User: The target is Regulator of ribonuclease activity B from Gilliamella.

Target sequence: MKDQIKLAQQDTNVIIEELLEDGSDPHALYIIEHHISSQNFDQLEKVAVEAYKLGYEATDPDEDVDDNGNVVIGFDIVVESPLNAELINAQIAEIITLTNQFGVNYDGWGTYFEDGSDDFNEVDNIETLH

Starting minibinder: QKRRRYVGPPPPYGPPPRRYGFLAPRGFFRRVYRALKALGLSEEQIDEIFRAFTRMRRAFARLRRALQ

Computed backbone of the complex, before any changes:
């Protein structure tokens, strides 16, 4: 669906502009996680197959129960990429084309943001005194 | 805690912070695909291989959850 792609790309442009304003390094590489879900694993499997053929990586499928008690199955299609709107919007267009082809949900993308601050494992630091 | 923060919507099928158990080297699956084509496998045969791989990963993930 081209409207779905355009809306996702517009949201992405805003997110990336905000991250660059917050000091993200435009040359750093992030693991971009595109979230794919369905109640039907057979359709997810078809998406994973095509994603592999396109050169994407995929995470292990996982499952949870939504607020209505329905099983939600899914995985991430992942790619190492700069936080660059042109690159991520190309990923979005390609991945939403796959999700529409197989009738699964595209739930957006996310990444862990690192602003170059200290080690996140400060409590696990080698300077430990019990 | 001042850790990396997750940007964007979290996935609906797991907790927002995720850890990778296995992540193949960059471009690995593209190279596998090309190699299978060079060996003369049809697209259908290649699809079956990747389907089997995906099903196996799901089975192991479900086993890990059952053992928690």
């Amino acid at each position: 669906m081209k409207d779905q792609i355009k809306l996702a790309q517009q949201d992405t442009n805003v997110i990336i502009e905000e991250l660059l304003e917050d000091g993200s390094d435009p040359h750093a590489l992030y693991i971009i996680e595109h979230h794919i879900s369905s109640q039907n694993f057979d359709q997810l499997e078809k998406v994973a197959v095509e994603a592999y053929k396109l050169g994407y990586e995929a995470t292990d499928p996982d499952e949870d129960v939504d607020d209505n008690g329905n099983v939600v199955i899914g995985f991430d299609i992942v790619v190492e990429s700069p936080l660059n709107a042109e690159l991520i919007n190309a990923q979005i267009a390609e991945i939403i084309t796959l999700t529409n082809q197989f009738g699964v949900n595209y739930d957006g993308w996310g990444t862990y943001f690192e602003d170059g601050s200290d080690d996140f494992n400060e409590v696990d630091n080698i300077e430990t005194l019990h | 805690q001042k850790r990396r923060r997750y940007v964007g919507p979290p996935p609906p099928y797991g907790p927002p912070p995720r850890r990778y158990g296995f992540l193949a080297p960059r471009g690995f699956f593209r190279r596998v695909y090309r190699a299978l084509k060079a060996l003369g496998l049809s697209e259908e045969q290649i699809d079956e291989i990747f389907r089997a791989f995906t099903r196996m990963r799901r089975a192991f993930a479900r086993l890990r959850r059952a053992l928690q």

Advisor: Every structure and outcome here is a computed prediction, with no experimental measurement behind it.

User: The first candidate changes binder Pro12 to Lys, Arg18 to Leu, Phe50 to Ser and Arg62 to Asn. On the target, the proline touches Val72 and Asp107, the phenylalanine Val49, Tyr52 and Lys53, and the arginines pair with Asp76 and Glu63. What happens?

Advisor: It ranks far worse, so the start remains the incumbent. No reliable pose emerges. Losing salt bridges and hydrophobic packing together may be responsible.

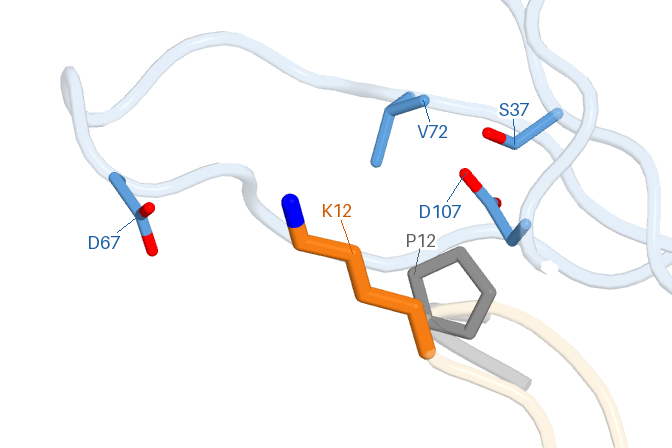
Pro12 to Lys, with the old side chain gray, the new one orange, and target residues, including Val72 and Asp107, blue. The close-ups each come from a single predicted structure, whose polar contacts are dashed; a bond that most other predictions lack is treated as absent in the text.

User: What about Gln1 to Arg, Phe29 to Tyr, Asp47 to Phe and Thr54 to Asn? The glutamine has no steady partner. On the target, the phenylalanine meets Tyr52 and Glu57, the aspartate Val49 and Lys53, and the threonine Phe41 and Glu45.

Advisor: This candidate ranks far lower. Its placement on the target is uncertain, so contacts cannot show which replacement is responsible.

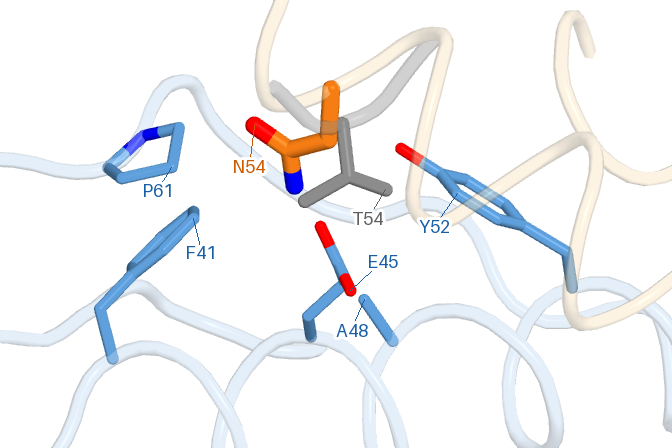
Thr54 to Asn, overlaid on the earlier pose, near target Phe41, Glu45, Ala48 and Tyr52.

User: And Pro9 to Arg, Pro16 to Tyr, Arg19 to Phe and Thr54 to Val? The proline backbones hydrogen-bond to target His35 and Tyr112 respectively, the arginine lacks a steady contact, and the threonine rests on target Phe41 and Glu45.

Advisor: It ranks better and becomes the incumbent. Binder Val54 keeps threonine's partners and adds target Ala48 and Tyr52, while binder Arg9 adds a backbone hydrogen bond with target Trp109. The new tyrosine makes no lasting contact, and the phenylalanine only grazes the target. A methyl in place of threonine's hydroxyl plausibly suits that largely nonpolar patch, though the gain belongs to the whole set.

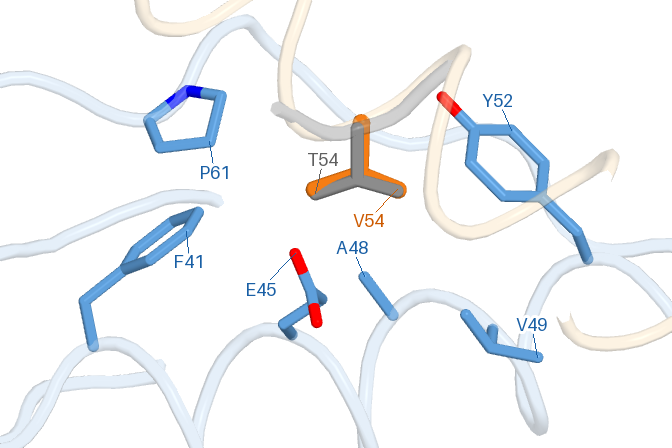
Thr54 to Val among target Phe41, Glu45, Ala48 and Tyr52.

User: Binder Pro15 lies against target Asp62. How does Pro15 to Arg fare?

Advisor: It is predicted to bind more weakly. The arginine's backbone hydrogen-bonds to target Asp62, but binder Tyr13 trades target Asp66 and Val72 for other partners. Proline's rigidity may help position this loop.

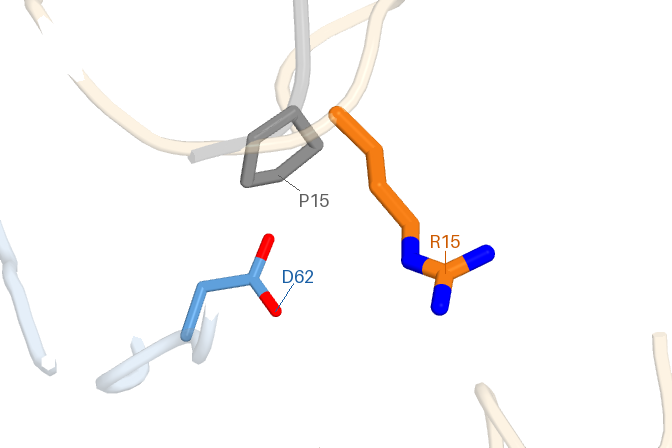
Pro15 to Arg beside target Asp62.

User: What of Arg5 to Tyr with Ala61 to Ser? The arginine pairs with target Asp22 and meets target Phe113 through packing and a backbone hydrogen bond. The alanine touches target Asp62.

Advisor: The ranking is about the same, and the incumbent stays. Tyrosine keeps only the backbone bond, while serine adds a hydrogen bond to the backbone of target Pro61. Loss and gain may cancel.

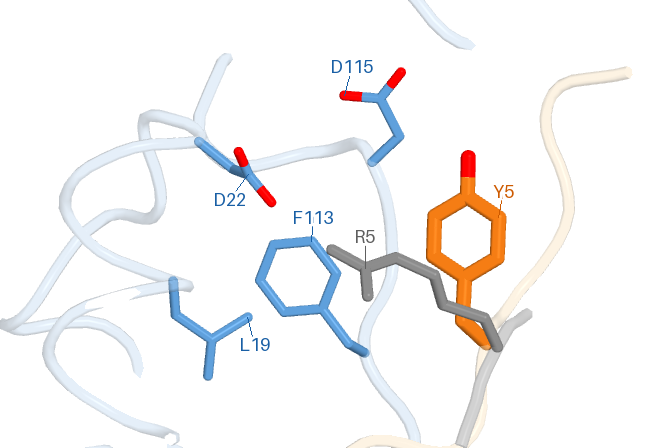
Arg5 to Tyr near target Asp22 and Phe113.

User: Consider Lys2 to Val, Pro10 to Val, Arg30 to Lys and Phe50 to Trp. On the target, the lysine meets Glu114 and Phe120, the proline brushes His35, the arginine contacts Leu54 and Gly55, and the phenylalanine covers Val49, Tyr52 and Lys53.

Advisor: That set ranks lower. The salt bridge to target Glu114 and the hydrogen bond to target Leu54 disappear, and tryptophan's extra bulk reaches no new partner. The lost polar contacts may contribute, but no replacement is isolated.

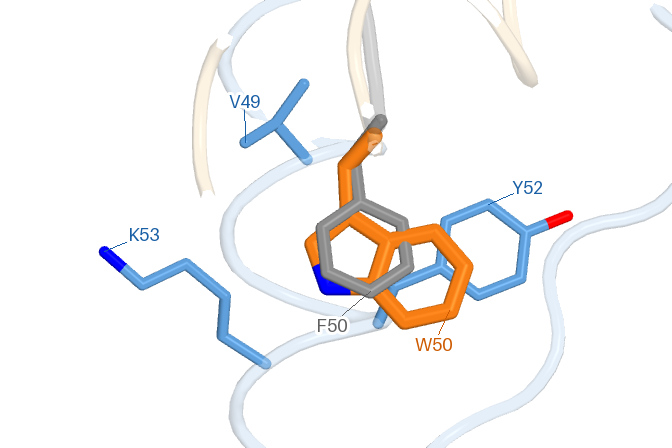
Phe50 to Trp against target Val49, Tyr52 and Lys53.

User: How about Arg3 to Lys, Arg9 to Glu, Leu23 to Lys and Phe50 to Asn? Binder Arg3 and Leu23 only skim the target, the backbone of binder Arg9 bonds to target His35 and Trp109, and the phenylalanine sits as before.

Advisor: Predicted binding is far weaker, with no dependable pose. Glutamate could be repelled by target Asp11 and Asp107, and asparagine, like serine earlier, may be too polar for binder position 50. Both ideas are conjecture.

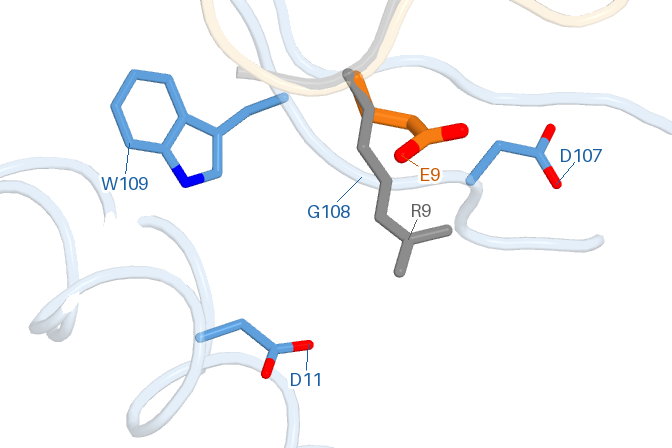
Arg9 to Glu near target Asp11, Asp107 and Trp109.

User: What do Arg57 to Gly and Arg65 to Met do? The former arginine hydrogen-bonds to target Tyr52 and Ala58 and pairs with target Asp60. The latter pairs with target Asp62 and Glu63.

Advisor: The candidate ranks about level and is not kept. Both new residues make only glancing contact, which suggests that these salt bridges contribute little overall, perhaps because water competes for the charges.

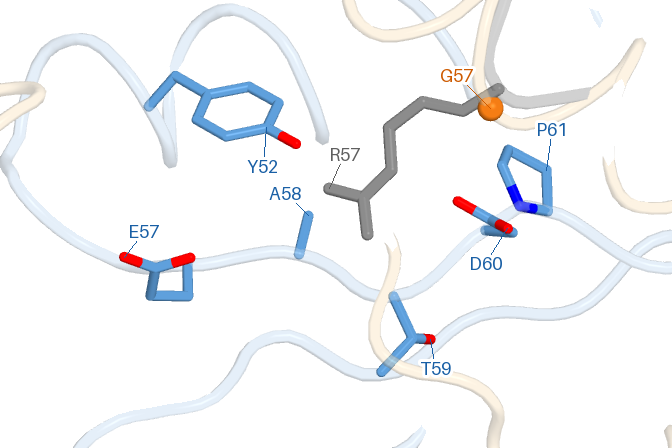
Arg57 to Gly near target Tyr52, Ala58 and Asp60.

User: Binder Ala24 just brushes target Glu57. What about Ala24 to Pro?

Advisor: This replacement is predicted to stabilize the complex and is carried forward. Proline's own contact is just as faint, though binder Arg18 gains packing on target Thr59 and Phe75, and contacts with target Val49 and Leu54 are lost. Proline restricts the backbone, so it may hold the loop in a suitable shape.

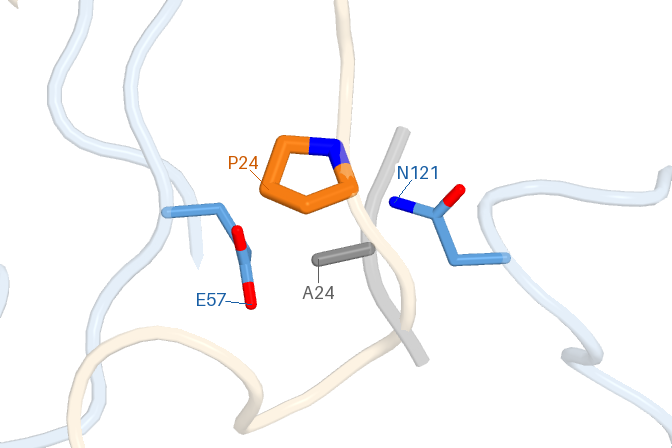
Ala24 to Pro near target Glu57 and Asn121.

User: And Pro10 to Glu, where the proline lightly touches target His35?

Advisor: It ranks worse. Glutamate touches the histidine just as lightly, and binder Arg18 loses its recent packing. A looser loop or added negative charge against an acidic target could explain it.

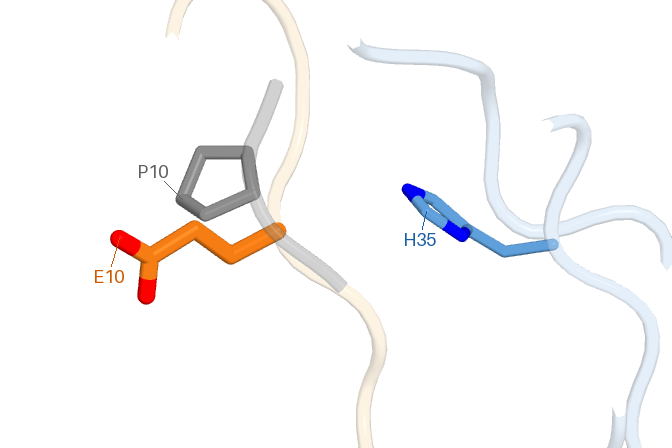
Pro10 to Glu beside target His35.

User: In this incumbent, binder Arg5 shares a backbone hydrogen bond with target Phe113. How does Arg5 to Phe compare?

Advisor: It is predicted to destabilize the complex. The backbone bond survives, but binder Arg4 loses its salt bridge to target Glu114. Positive charge may suit this acidic neighborhood, in which case the accompanying serine could have masked a cost of the earlier tyrosine.

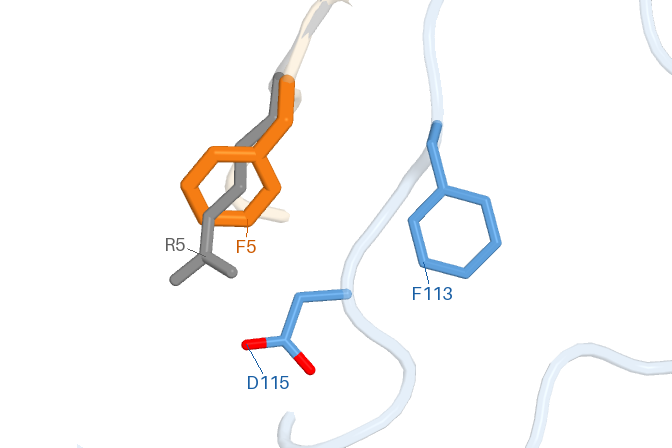
Arg5 to Phe near target Phe113 and Asp115.

User: Take Tyr33 to Leu, Glu43 to Asp, Arg57 to Leu and Arg58 to Ala. The tyrosine and glutamate both meet target Lys53. Binder Arg57 engages target Tyr52, Ala58 and Asp60, and binder Arg58 target Phe41, Pro61 and Glu63.

Advisor: Together they rank far lower. The shorter aspartate no longer reaches target Lys53, and the arginines' salt bridges vanish. Since glycine was tolerated at binder position 57, the other replacements seem likelier causes.

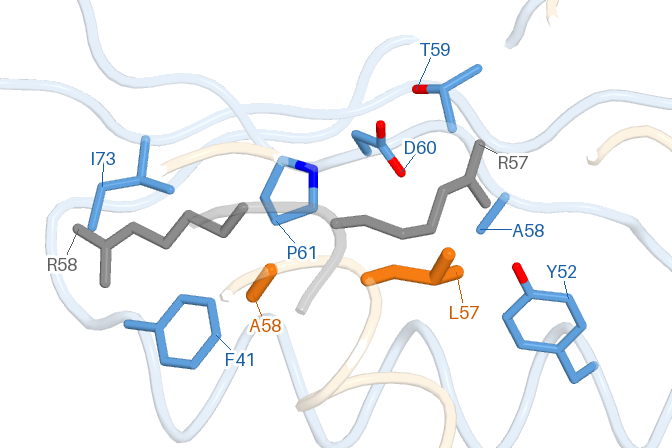
Arg57 to Leu and Arg58 to Ala near target Phe41, Tyr52, Asp60 and Pro61.

User: What about Arg4 to Met, Tyr16 to Lys, Phe19 to Ala and Ile46 to Leu? On the target, the arginine meets Tyr112 and Glu114, the phenylalanine now shares a backbone bond with Asp60, and the tyrosine and isoleucine graze Tyr112 and Lys53 respectively.

Advisor: The candidate is predicted to bind much more weakly. Methionine packs along target Tyr112 to Glu114 without a salt bridge, and alanine and leucine make no steady contact. Although the new lysine's backbone bonds to target Tyr112, binder residues 13 to 15 lose contacts, suggesting a disturbed loop.

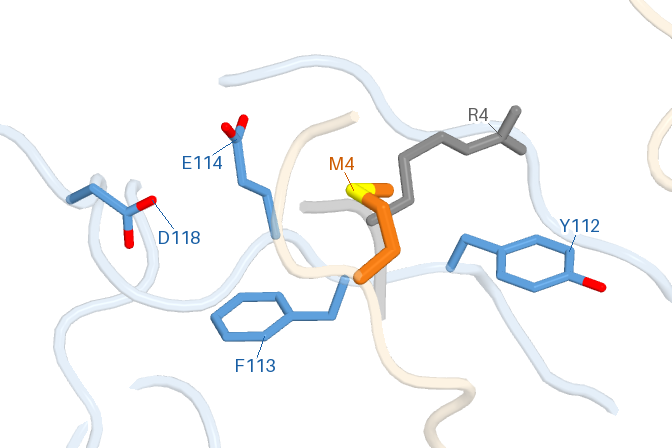
Arg4 to Met beside target Tyr112, Phe113 and Glu114.

User: Binder Tyr20 hydrogen-bonds to target Glu33 and lies against target Thr59 and Val78. What does Tyr20 to Arg give?

Advisor: It ranks lower. Arginine loses those contacts and merely skims target Ile31. The site probably favors a ring that packs while positioning a hydroxyl, something positive charge alone cannot supply.

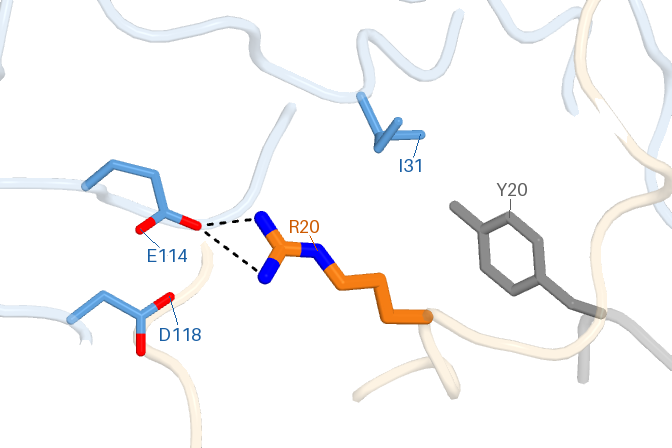
Tyr20 to Arg, with the old binder overlaid on the new pose, near target Ile31, Glu114 and Asp118.

User: And Arg26 to Pro with Phe50 to Leu? The arginine pairs with target Glu80, and the phenylalanine currently touches target Val49 and Lys53.

Advisor: This candidate is predicted to bind more tightly and becomes the incumbent. Proline rests on target Glu80 and leucine on target Val49. Binder Leu23 gains packing on target Val78, and the backbone of binder Phe28 bonds to target Glu57. Proline may organize the loop while leucine preserves hydrophobic contact, but their contributions cannot be separated.

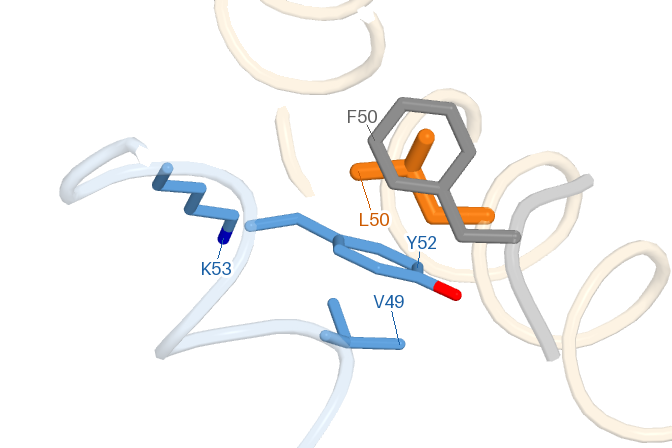
Phe50 to Leu near target Val49, Tyr52 and Lys53.

User: How do Lys2 to Arg, Pro11 to Gly, Phe29 to Leu and Arg51 to Tyr fare? On the target, the lysine pairs with Glu114, the proline touches His35, the phenylalanine meets Tyr52 and Glu57, and the arginine pairs with Glu45.

Advisor: They rank far worse. The salt bridge to target Glu114 persists, but tyrosine cannot form one with target Glu45, leucine loses the backbone bond to target Glu57, and glycine hardly reaches target His35. These losses and glycine's flexibility may add up.

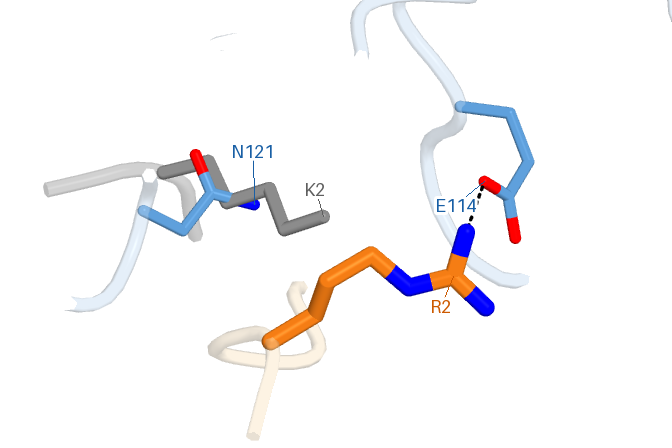
Lys2 to Arg, with the old binder overlaid on the new pose, near target Glu114 and Asn121.

User: What about Phe29 to Arg alone? The ring lies on target Tyr52, and its backbone bonds to target Glu57.

Advisor: Predicted binding is weaker. Arginine keeps both contacts and adds a salt bridge to target Glu57, yet binder Gly27 loses its bond to that residue and some loop packing goes. An aromatic ring may support the arrangement better.

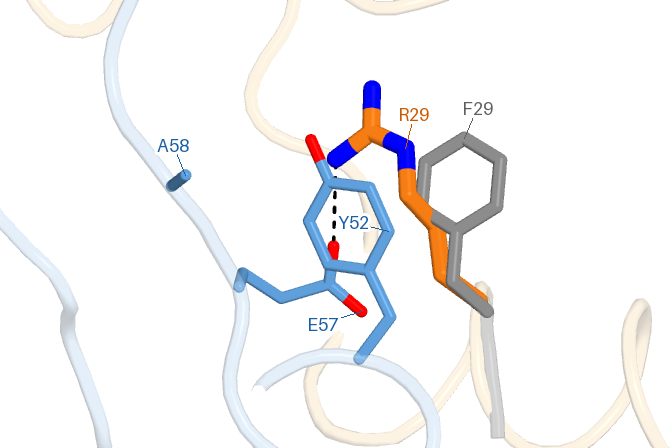
Phe29 to Arg beside target Tyr52 and Glu57.

User: Consider Arg5 to Met, Gly8 to Leu, Phe29 to Val and Tyr33 to Trp. On the target, the arginine engages Asp22 and Phe113, the glycine grazes Ile15, Trp109 and Gly110, the phenylalanine meets Tyr52 and Glu57, and the tyrosine Lys53.

Advisor: This candidate ranks far lower. Leucine reaches target Leu19, but the bonds to target Asp22 and Glu57 go, and binder Tyr6 loses its hydrogen bonds to target Glu33 and His35. Bulk in place of glycine might displace the adjoining strand, though any of the replacements could contribute.

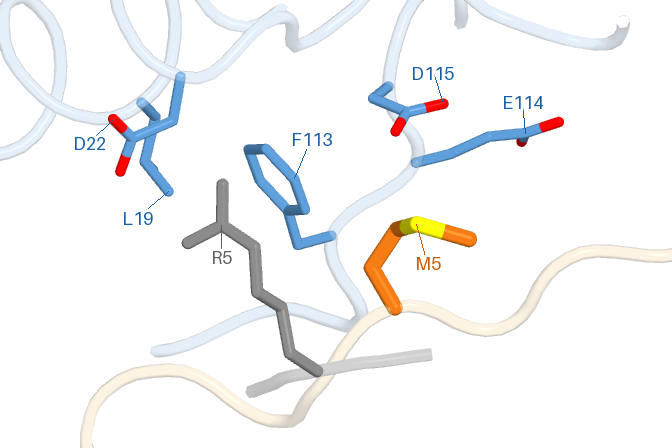
Arg5 to Met near target Asp22, Phe113 and Glu114.

User: Which design ranks highest overall?

Advisor: The incumbent, which ranks far better than the start and has a confidently predicted interface. It carries Pro9 to Arg, Pro16 to Tyr, Arg19 to Phe, Ala24 to Pro, Arg26 to Pro, Phe50 to Leu and Thr54 to Val.

Its sequence: QKRRRYVGRPPPYGPYPRFYGFLPPPGFFRRVYRALKALGLSEEQIDEILRAFVRMRRAFARLRRALQ

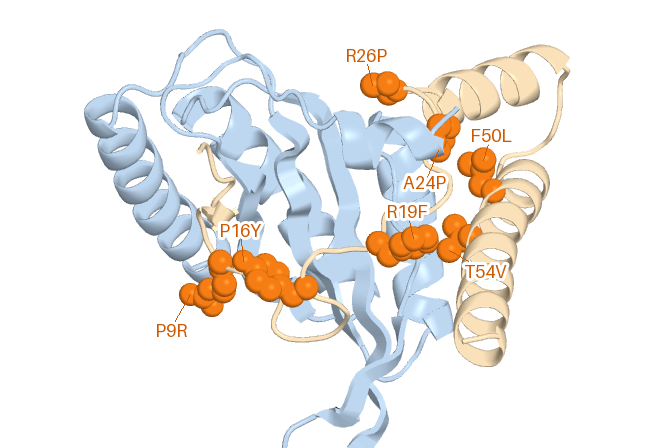
The final complex, with the target pale blue, the binder pale orange, and side chains that differ from the start as orange spheres.

User: What does this target want from a binder?

Advisor: The predictions favor a binder strand, Arg5 to Val7, whose backbone pairs with target Thr111 and Phe113, with binder Tyr6 and Tyr20 both hydrogen-bonding to target Glu33. In the binder's loops they favor proline, with single replacements supporting positions 10, 15 and 24 and a paired one supporting 26.

Against the target helix spanning Phe41 to Lys53, they favor binder Phe29 and modest hydrophobic side chains such as Leu50 and Val54, although those two appear only in combinations. Binder Glu43 and Asp47 pair with target Lys53, while binder Arg5, Arg18, Arg51 and Arg58 meet acidic partners.

The predictions argue against removing those prolines, putting arginine at binder position 20 or 29 and, less certainly, placing small polar residues at 50 or 54. Even on this acidic target, an extra salt bridge is not expected to make up for lost packing or loop shape.